Side-chain changes in a minibinder against an SRPBCC domain protein

The binder covered a surface formed by the N-terminal strand and a helix of the target, an SRPBCC domain-containing protein from unclassified Thermanaerothrix. Nothing was tested at the bench: all structures and effects on binding were model predictions.

Target sequence: MFATIEMSIEMPVYPERVYRAWLDGFELAQITHQPAHIIPQVGGELRLLGGRVVGEFRRLVPYNYLEMTWHVQGEALAPDSQVVIRIEPTCVGSLLRVWHHGVELKRVQDMLQWWENNYLRPLQTYFEDLVGDYIADMSDG

Starting binder, 63 residues: GLEVFFEDDGIYIYDEDGNLLVFLDYDEDTAVSPDVEASYDRETGILIIRFLDTNPIVTLERQ

Predicted starting complex, target first:
Amino acid sequence: MFATIEMSIEMPVYPERVYRAWLDGFELAQITHQPAHIIPQVGGELRLLGGRVVGEFRRLVPYNYLEMTWHVQGEALAPDSQVVIRIEPTCVGSLLRVWHHGVELKRVQDMLQWWENNYLRPLQTYFEDLVGDYIADMSDG
Amino acid sequence: GLEVFFEDDGIYIYDEDGNLLVFLDYDEDTAVSPDVEASYDRETGILIIRFLDTNPIVTLERQ
């Protein structure tokens, strides 16, 4: 039995900045502390976390939407496993929403933790630190 | 992981340790426990499970 998991996280940067970071393999590698290689176009391959994640972009709408196939080595995901990401503006930055389709029901909590540890928390921390460094520089510190 | 059982009397949702997280009677729209809120739409067969601590959402369709 397969499920869709939905997660969200707020970040203190605008959607354009989040979108560009997700599509820049060098910056994504800094965020996740793992090698990443990304061809940022429809039909382009993504290889994340040192090749443990492999996917292909299916749809890209600049600054707003990413859709890609998503396969993790060692995980029993559905053949149609895919990730959809929407990035929505907020008063103070952006809200990133992630849908992961094709997760085995008995793997849901492990996959939620996997997303938290490998992407959501690292991404949020990266942008919070980036904004904090900017503010500290302005304070003549 | 989760285990979800669609029985004659309702939906049983268990955690990975085999503890019952929540039971949802088919005659109810929603059931709440300390850890989760579950809702089921009988017309679509869509079950939504919301974890109350961090708000991730799990959606599955009854086969």

Initially, binder Ile57 and Thr59, in strand 7, formed backbone hydrogen bonds with target Glu6 and Thr4. Binder Gly1 and Leu2 bonded similarly to Lys106 and Leu105 in the target helix, against which binder Leu2, Val4, Pro56, Val58 and Leu60 rested. All mutations were in the binder, and each variant was compared with the parent, the best design up to that point.

1. The predicted effect of p.Leu60Ala + p.Glu61Lys, both in strand 7, was positive. Leu60 had reached target Met1, Ala3 and Leu105, whereas alanine met only Ala3. Lys61 grazed target Met1 and Phe2, where glutamate had made no lasting contact. Binder Leu2 also gained target Val108, and binder Glu16 a hydrogen bond to the backbone of target Gln109. A smaller residue 60 may have let the binder settle differently, although neither mutation was isolated. This variant became the parent.

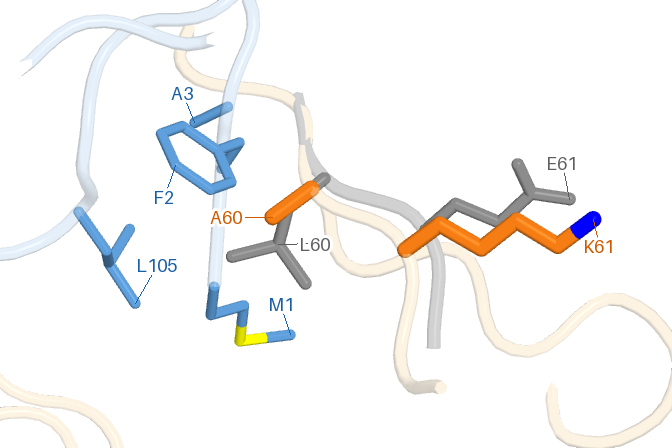
p.Leu60Ala + p.Glu61Lys beside target Met1, Phe2, Ala3 and Leu105, with old side chains in gray, new ones in orange and target residues in blue. Dashes in these pictures mark polar contacts in a single prediction; only those that persist from model to model count as bonds in the text.

2. With p.Arg62Val, predicted binding was much weaker. The arginine, in the C-terminal loop, had only brushed target Met1, and the variant could not be placed reliably on the target. So slight a contact did not explain the loss.

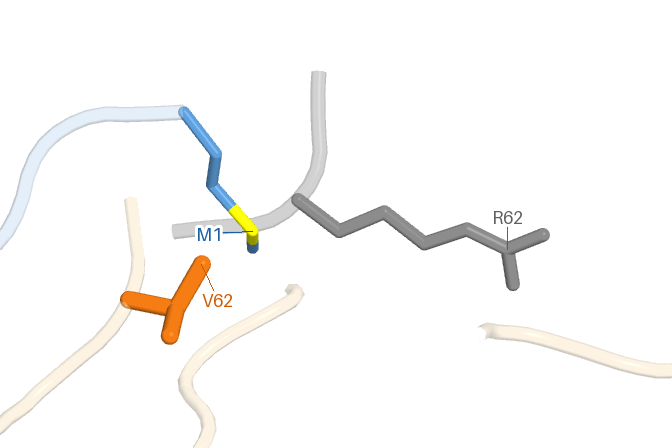
p.Arg62Val near target Met1, overlaid on the parent's pose.

3. The variant p.Asp15Asn + p.Ile57Leu was a poorer predicted binder, and its position on the target was uncertain. Loop residue Asp15 had skimmed target Gln109, while Ile57 had lain against target Glu6 and paired with its backbone. Leucine favors strands less than β-branched isoleucine does, which may have mattered, as may the lost charge at position 15.

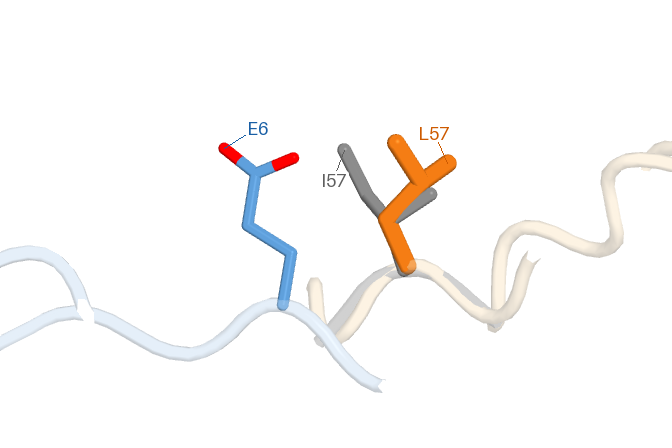
p.Ile57Leu beside target Glu6.

4. Predicted affinity decreased sharply with p.Glu16Asp + p.Asn55Gln. Loop residue Glu16 had bonded to the backbone of target Gln109, close to the like-charged target Asp110, and Asn55 in strand 7 had lightly touched target Glu6. No dependable complex emerged. Aspartate kept the negative charge with less reach, a plausible but unproven cause.

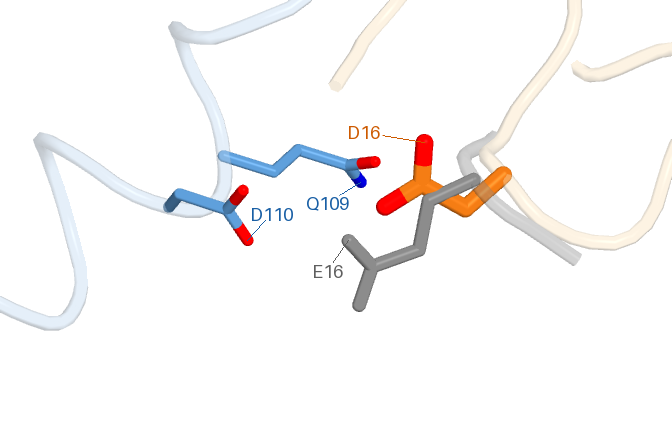
p.Glu16Asp beside target Gln109 and Asp110.

5. The single mutation p.Val58Ser had a strongly negative predicted effect. Val58 had sat against target Ile5 and Val108, bridging the strand and the helix, and the variant had no well-defined binding mode. A small polar side chain probably could not replace that hydrophobic contact.

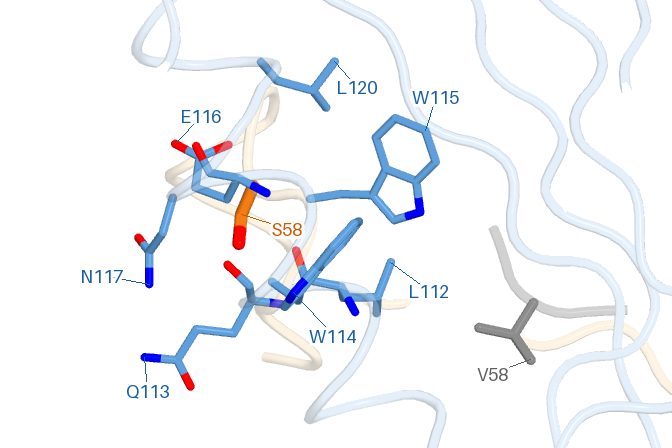
p.Val58Ser overlaid on the parent's pose, with target residues including Leu112, Trp114, Trp115 and Leu120.

6. The variant p.Thr59Val + p.Ala60Val was expected to be a weaker binder, and its docking was unresolved. Thr59 had paired with the backbone of target Thr4, and Ala60 had faced target Ala3. Valine can make the same backbone bonds, so the lost hydroxyl at 59 or added bulk at 60 seemed likelier causes.

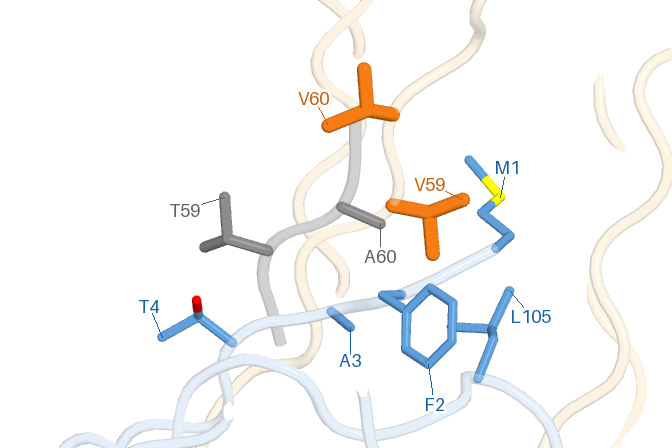
p.Thr59Val + p.Ala60Val overlaid on the parent's pose, with target Met1 to Thr4 and Leu105.

7. Predicted binding was far weaker for p.Phe6Leu + p.Phe51Asp. In the parent, Phe6 in strand 1 leaned on target Met1, and Phe51 in strand 6 on target Leu112. The variant yielded no trustworthy complex. A carboxylate is a poor partner for leucine, and removing two aromatic rings may also have disturbed the binder's fold.

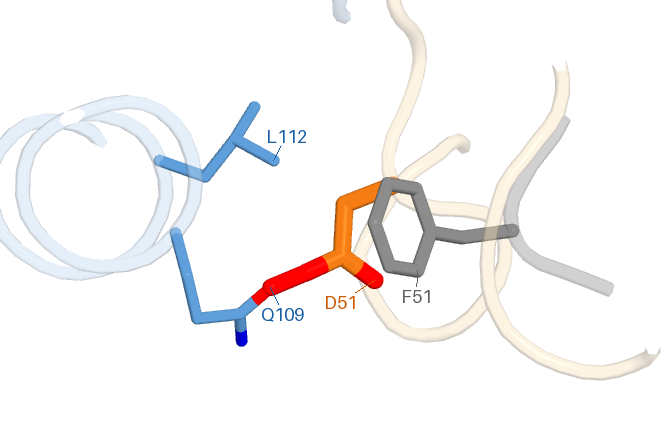
p.Phe51Asp beside target Gln109 and Leu112.

8. The combination p.Leu2Met + p.Ala60Asp was a much poorer predicted binder, with no settled position on the target. Leu2, in the N-terminal loop, had nestled against target Leu105, Val108 and Gln109. Methionine remained hydrophobic but was more flexible, while aspartate introduced a charge where alanine had met target Ala3. Either could have been costly.

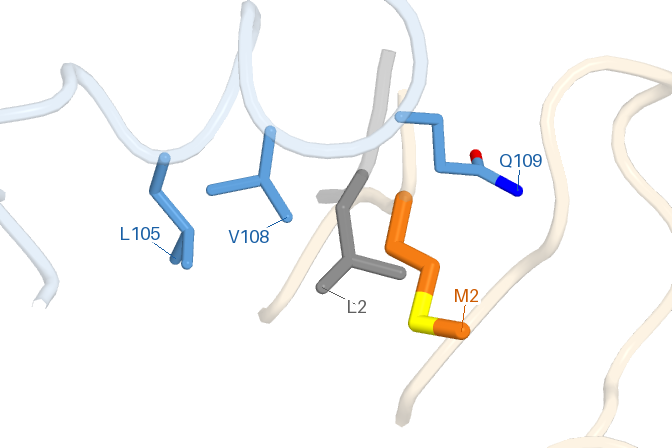
p.Leu2Met overlaid on the parent's pose, with target Leu105, Val108 and Gln109.

9. With p.Phe6Met + p.Glu16Ala, predicted affinity decreased steeply, and the complex could not be modelled with confidence. Alanine removed the charge near target Asp110, but also the side chain that had reached toward target Gln109. Methionine replaced the ring that had met target Met1. Any relief from repulsion was apparently outweighed.

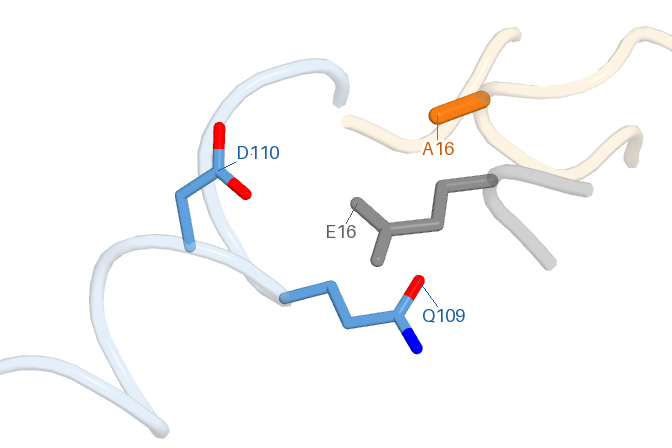
p.Glu16Ala beside target Gln109 and Asp110.

10. The predicted effect of p.Leu2Val + p.Ala60Val was negative, and the binding mode was again undetermined. Valine shortened the side chain that had spanned target Leu105, Val108 and Gln109, and enlarged the one facing target Ala3. Both variants containing Val60 thus fared poorly, although each carried a second mutation.

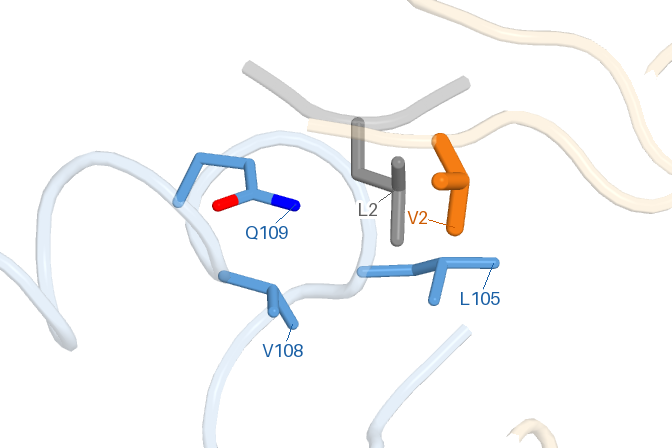
p.Leu2Val beside target Leu105, Val108 and Gln109.

11. Predicted binding was essentially unchanged by p.Glu16Tyr. Tyrosine ended the repulsion with target Asp110 but lost the hydrogen bond to target Gln109, which it merely grazed. Binder Ala60 gained contact with target Met1. These changes may have cancelled out, and the parent was retained.

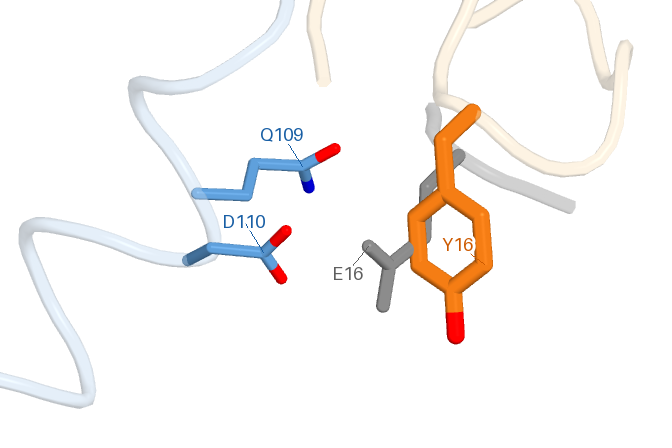
p.Glu16Tyr beside target Gln109 and Asp110.

12. The variant p.Val58Thr was expected to be a much weaker binder, and no reliable placement was found. Threonine preserved the size and branching of valine but substituted a hydroxyl for a methyl group. Together with the serine result, this suggested that the space between target Ile5 and Val108 needed a fully nonpolar side chain.

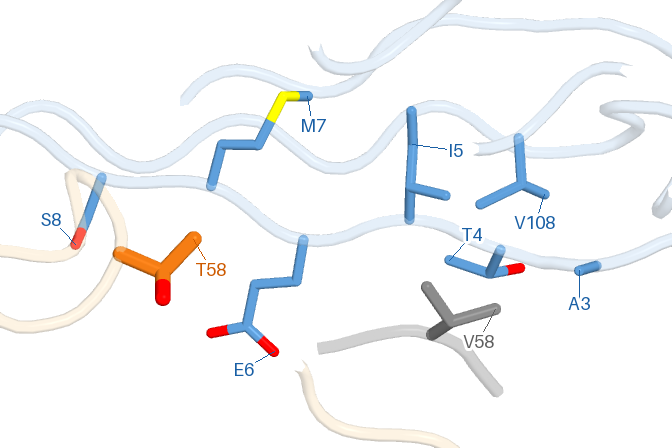
p.Val58Thr overlaid on the parent's pose, with target Ala3 to Ser8 and Val108.

13. For p.Phe51Ile + p.Ile57Arg, the predicted effect was strongly negative. The mutations removed the ring resting on target Leu112 and the branched side chain lying against target Glu6. Arginine could in principle have paired with that glutamate, but the model gave no credible complex, and the two contributions could not be separated.

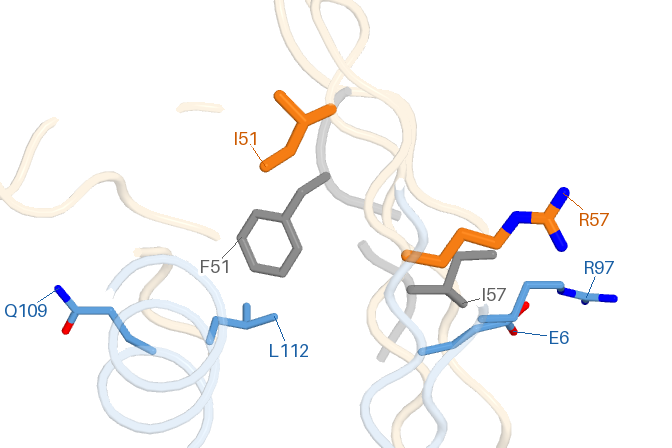
p.Phe51Ile + p.Ile57Arg with target Glu6, Arg97, Gln109 and Leu112.

14. Predicted affinity increased greatly with p.Pro56Ala. Like proline, alanine contacted target Leu112. Binder Ala60 gained target Met1, while binder Leu2 lost target Val108, shifts that hardly accounted for the size of the effect. Proline lacks an amide hydrogen and restricts the backbone, so its removal may have let strand 7 adopt a more regular shape beside the target strand. The mutation was carried forward.

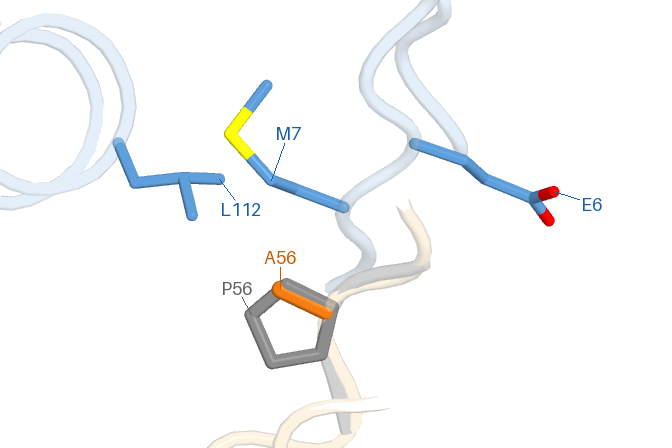
p.Pro56Ala beside target Glu6, Met7 and Leu112.

15. The variant p.Ala56Pro + p.Lys61Arg was a poorer predicted binder. Contacts at both positions were unchanged: residue 56 still met target Leu112, and residue 61 still skirted target Met1 and Phe2. The result was consistent with a backbone penalty from the restored proline, although arginine may have contributed.

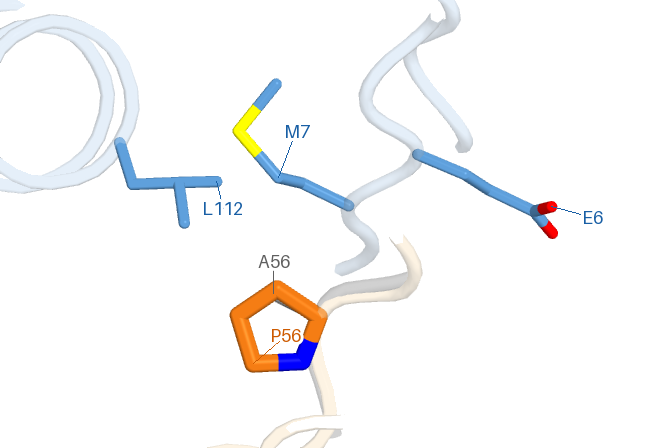
p.Ala56Pro beside target Glu6, Met7 and Leu112.

16. The predicted effect of p.Glu7Asp + p.Gly18Asp was about neutral. Neither position 7, in strand 1, nor position 18, in a loop, held a persistent contact with the target before or after mutation, which fitted their apparent tolerance. The parent was kept.

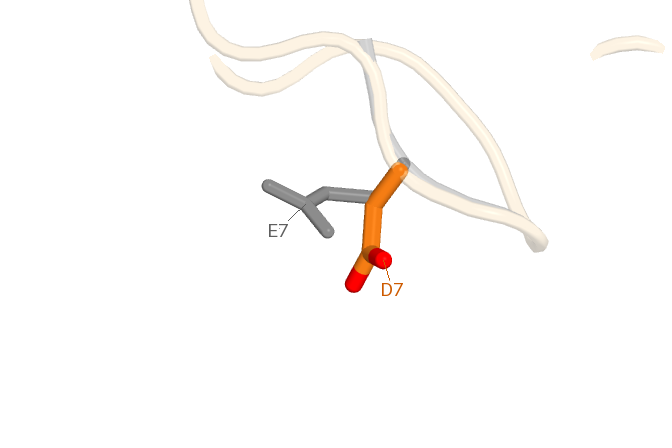
p.Glu7Asp, with no target residue near enough to be drawn.

17. Predicted binding was much weaker with p.Gly1Ser + p.Ile57His. His57 kept the contacts with target Glu6 and added a hydrogen bond, and binder Phe51 gained target Gln109. However, Ser1 lost glycine's backbone bond to target Lys106 and only brushed Lys106, Gln109 and Asp110. Binder Leu2 lost both its backbone bond and its side-chain contact with target Leu105, and binder Glu16 lost its bond to Gln109. The N-terminus may have needed glycine's small size and flexibility to grip the helix, though serine was not tested alone.

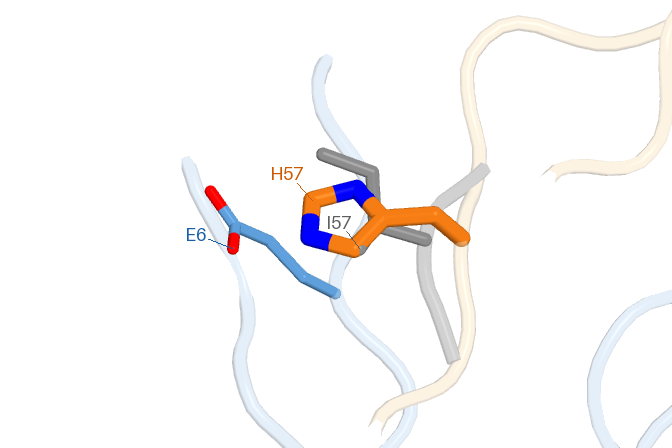
p.Ile57His beside target Glu6.

18. The variant p.Glu16Lys + p.Gly18Asp was expected to be a much stronger binder. Lys16 kept the hydrogen bond to the backbone of target Gln109, lay against that residue, and removed the like-charge pairing with target Asp110. Binder Gly1 gained a backbone bond to Gln109, while Asp18 stayed clear of the target. Because Asp18 had appeared in a neutral variant, lysine was the likelier source of the gain. Unlike tyrosine, it relieved the repulsion while preserving the bond. Both mutations entered the parent.

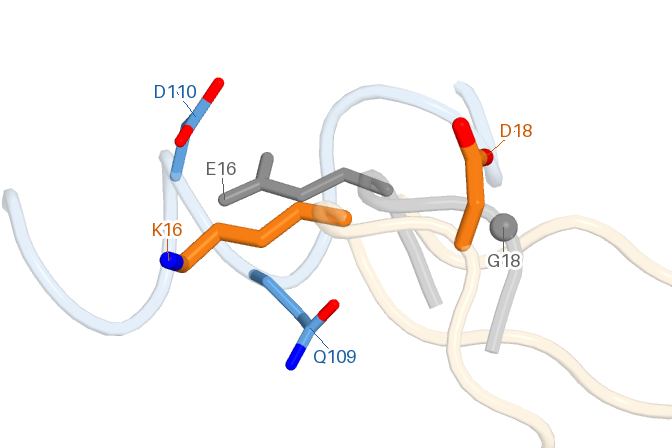
p.Glu16Lys + p.Gly18Asp with target Gln109 and Asp110.

19. With p.Phe6Tyr + p.Ala60Asp, predicted affinity decreased. Tyr6 lost the contact that phenylalanine had made with target Met1. Asp60 gave up target Met1 and Ala3 and met target Leu105 instead, while binder Phe51 gained target Gln109. Both mutations added polar groups to a nonpolar patch, which probably loosened the hold on the target's N-terminus.

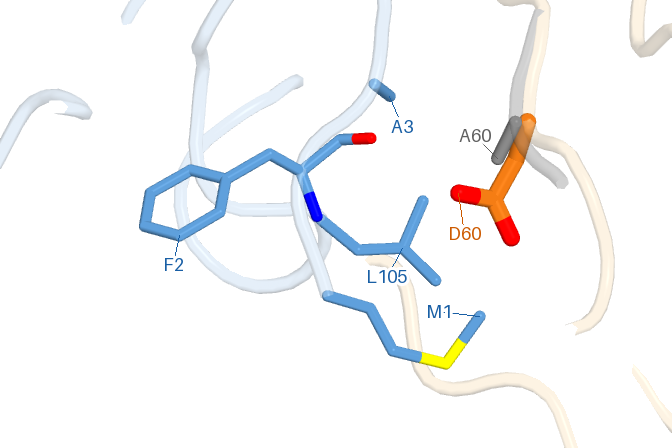
p.Ala60Asp beside target Met1, Phe2, Ala3 and Leu105.

The best design overall was variant 18, which carried p.Glu16Lys + p.Gly18Asp + p.Pro56Ala + p.Leu60Ala + p.Glu61Lys. It was a far better predicted binder than the starting design, and its interface was modelled with confidence.

Final binder: GLEVFFEDDGIYIYDKDDNLLVFLDYDEDTAVSPDVEASYDRETGILIIRFLDTNAIVTAKRQ

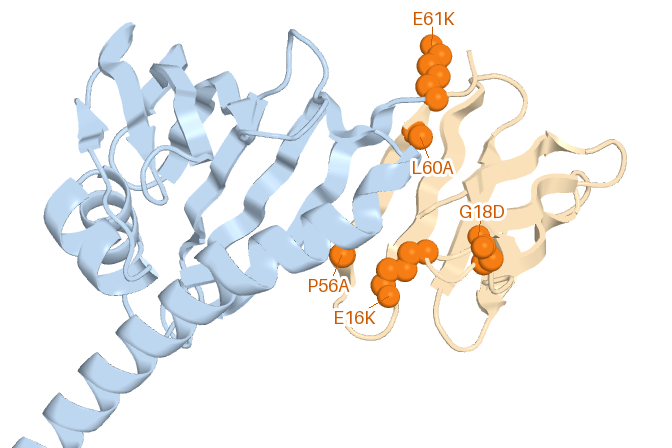
The final complex, with the target in pale blue, the binder in pale orange and side chains differing from the start as orange spheres.

Along the target strand, the predictions favored backbone pairing of binder Ile57 and Thr59 with target Glu6 and Thr4, supported by nonpolar side chains: alanine at 56 against target Leu112, valine at 58 between target Ile5 and Val108, and alanine at 60 against target Met1 and Ala3. Proline at 56 and hydroxyl-bearing residues at 58 were the clearest things to avoid. Replacing Arg62 with valine was also strongly disfavored, for unclear reasons.

Along the target helix, the predictions favored binder Gly1 and Leu2 bonding to the backbone, Leu2 and Val4 covering target Leu105, and a long, positive side chain at 16 reaching target Gln109 without repelling Asp110. They also favored keeping binder Phe6 and Phe51 against target Met1 and Leu112. Larger or charged residues at 60, and replacements of binder Gly1, Leu2, Phe6, Phe51, Ile57 or Thr59, fared poorly, although that evidence came only from paired mutations.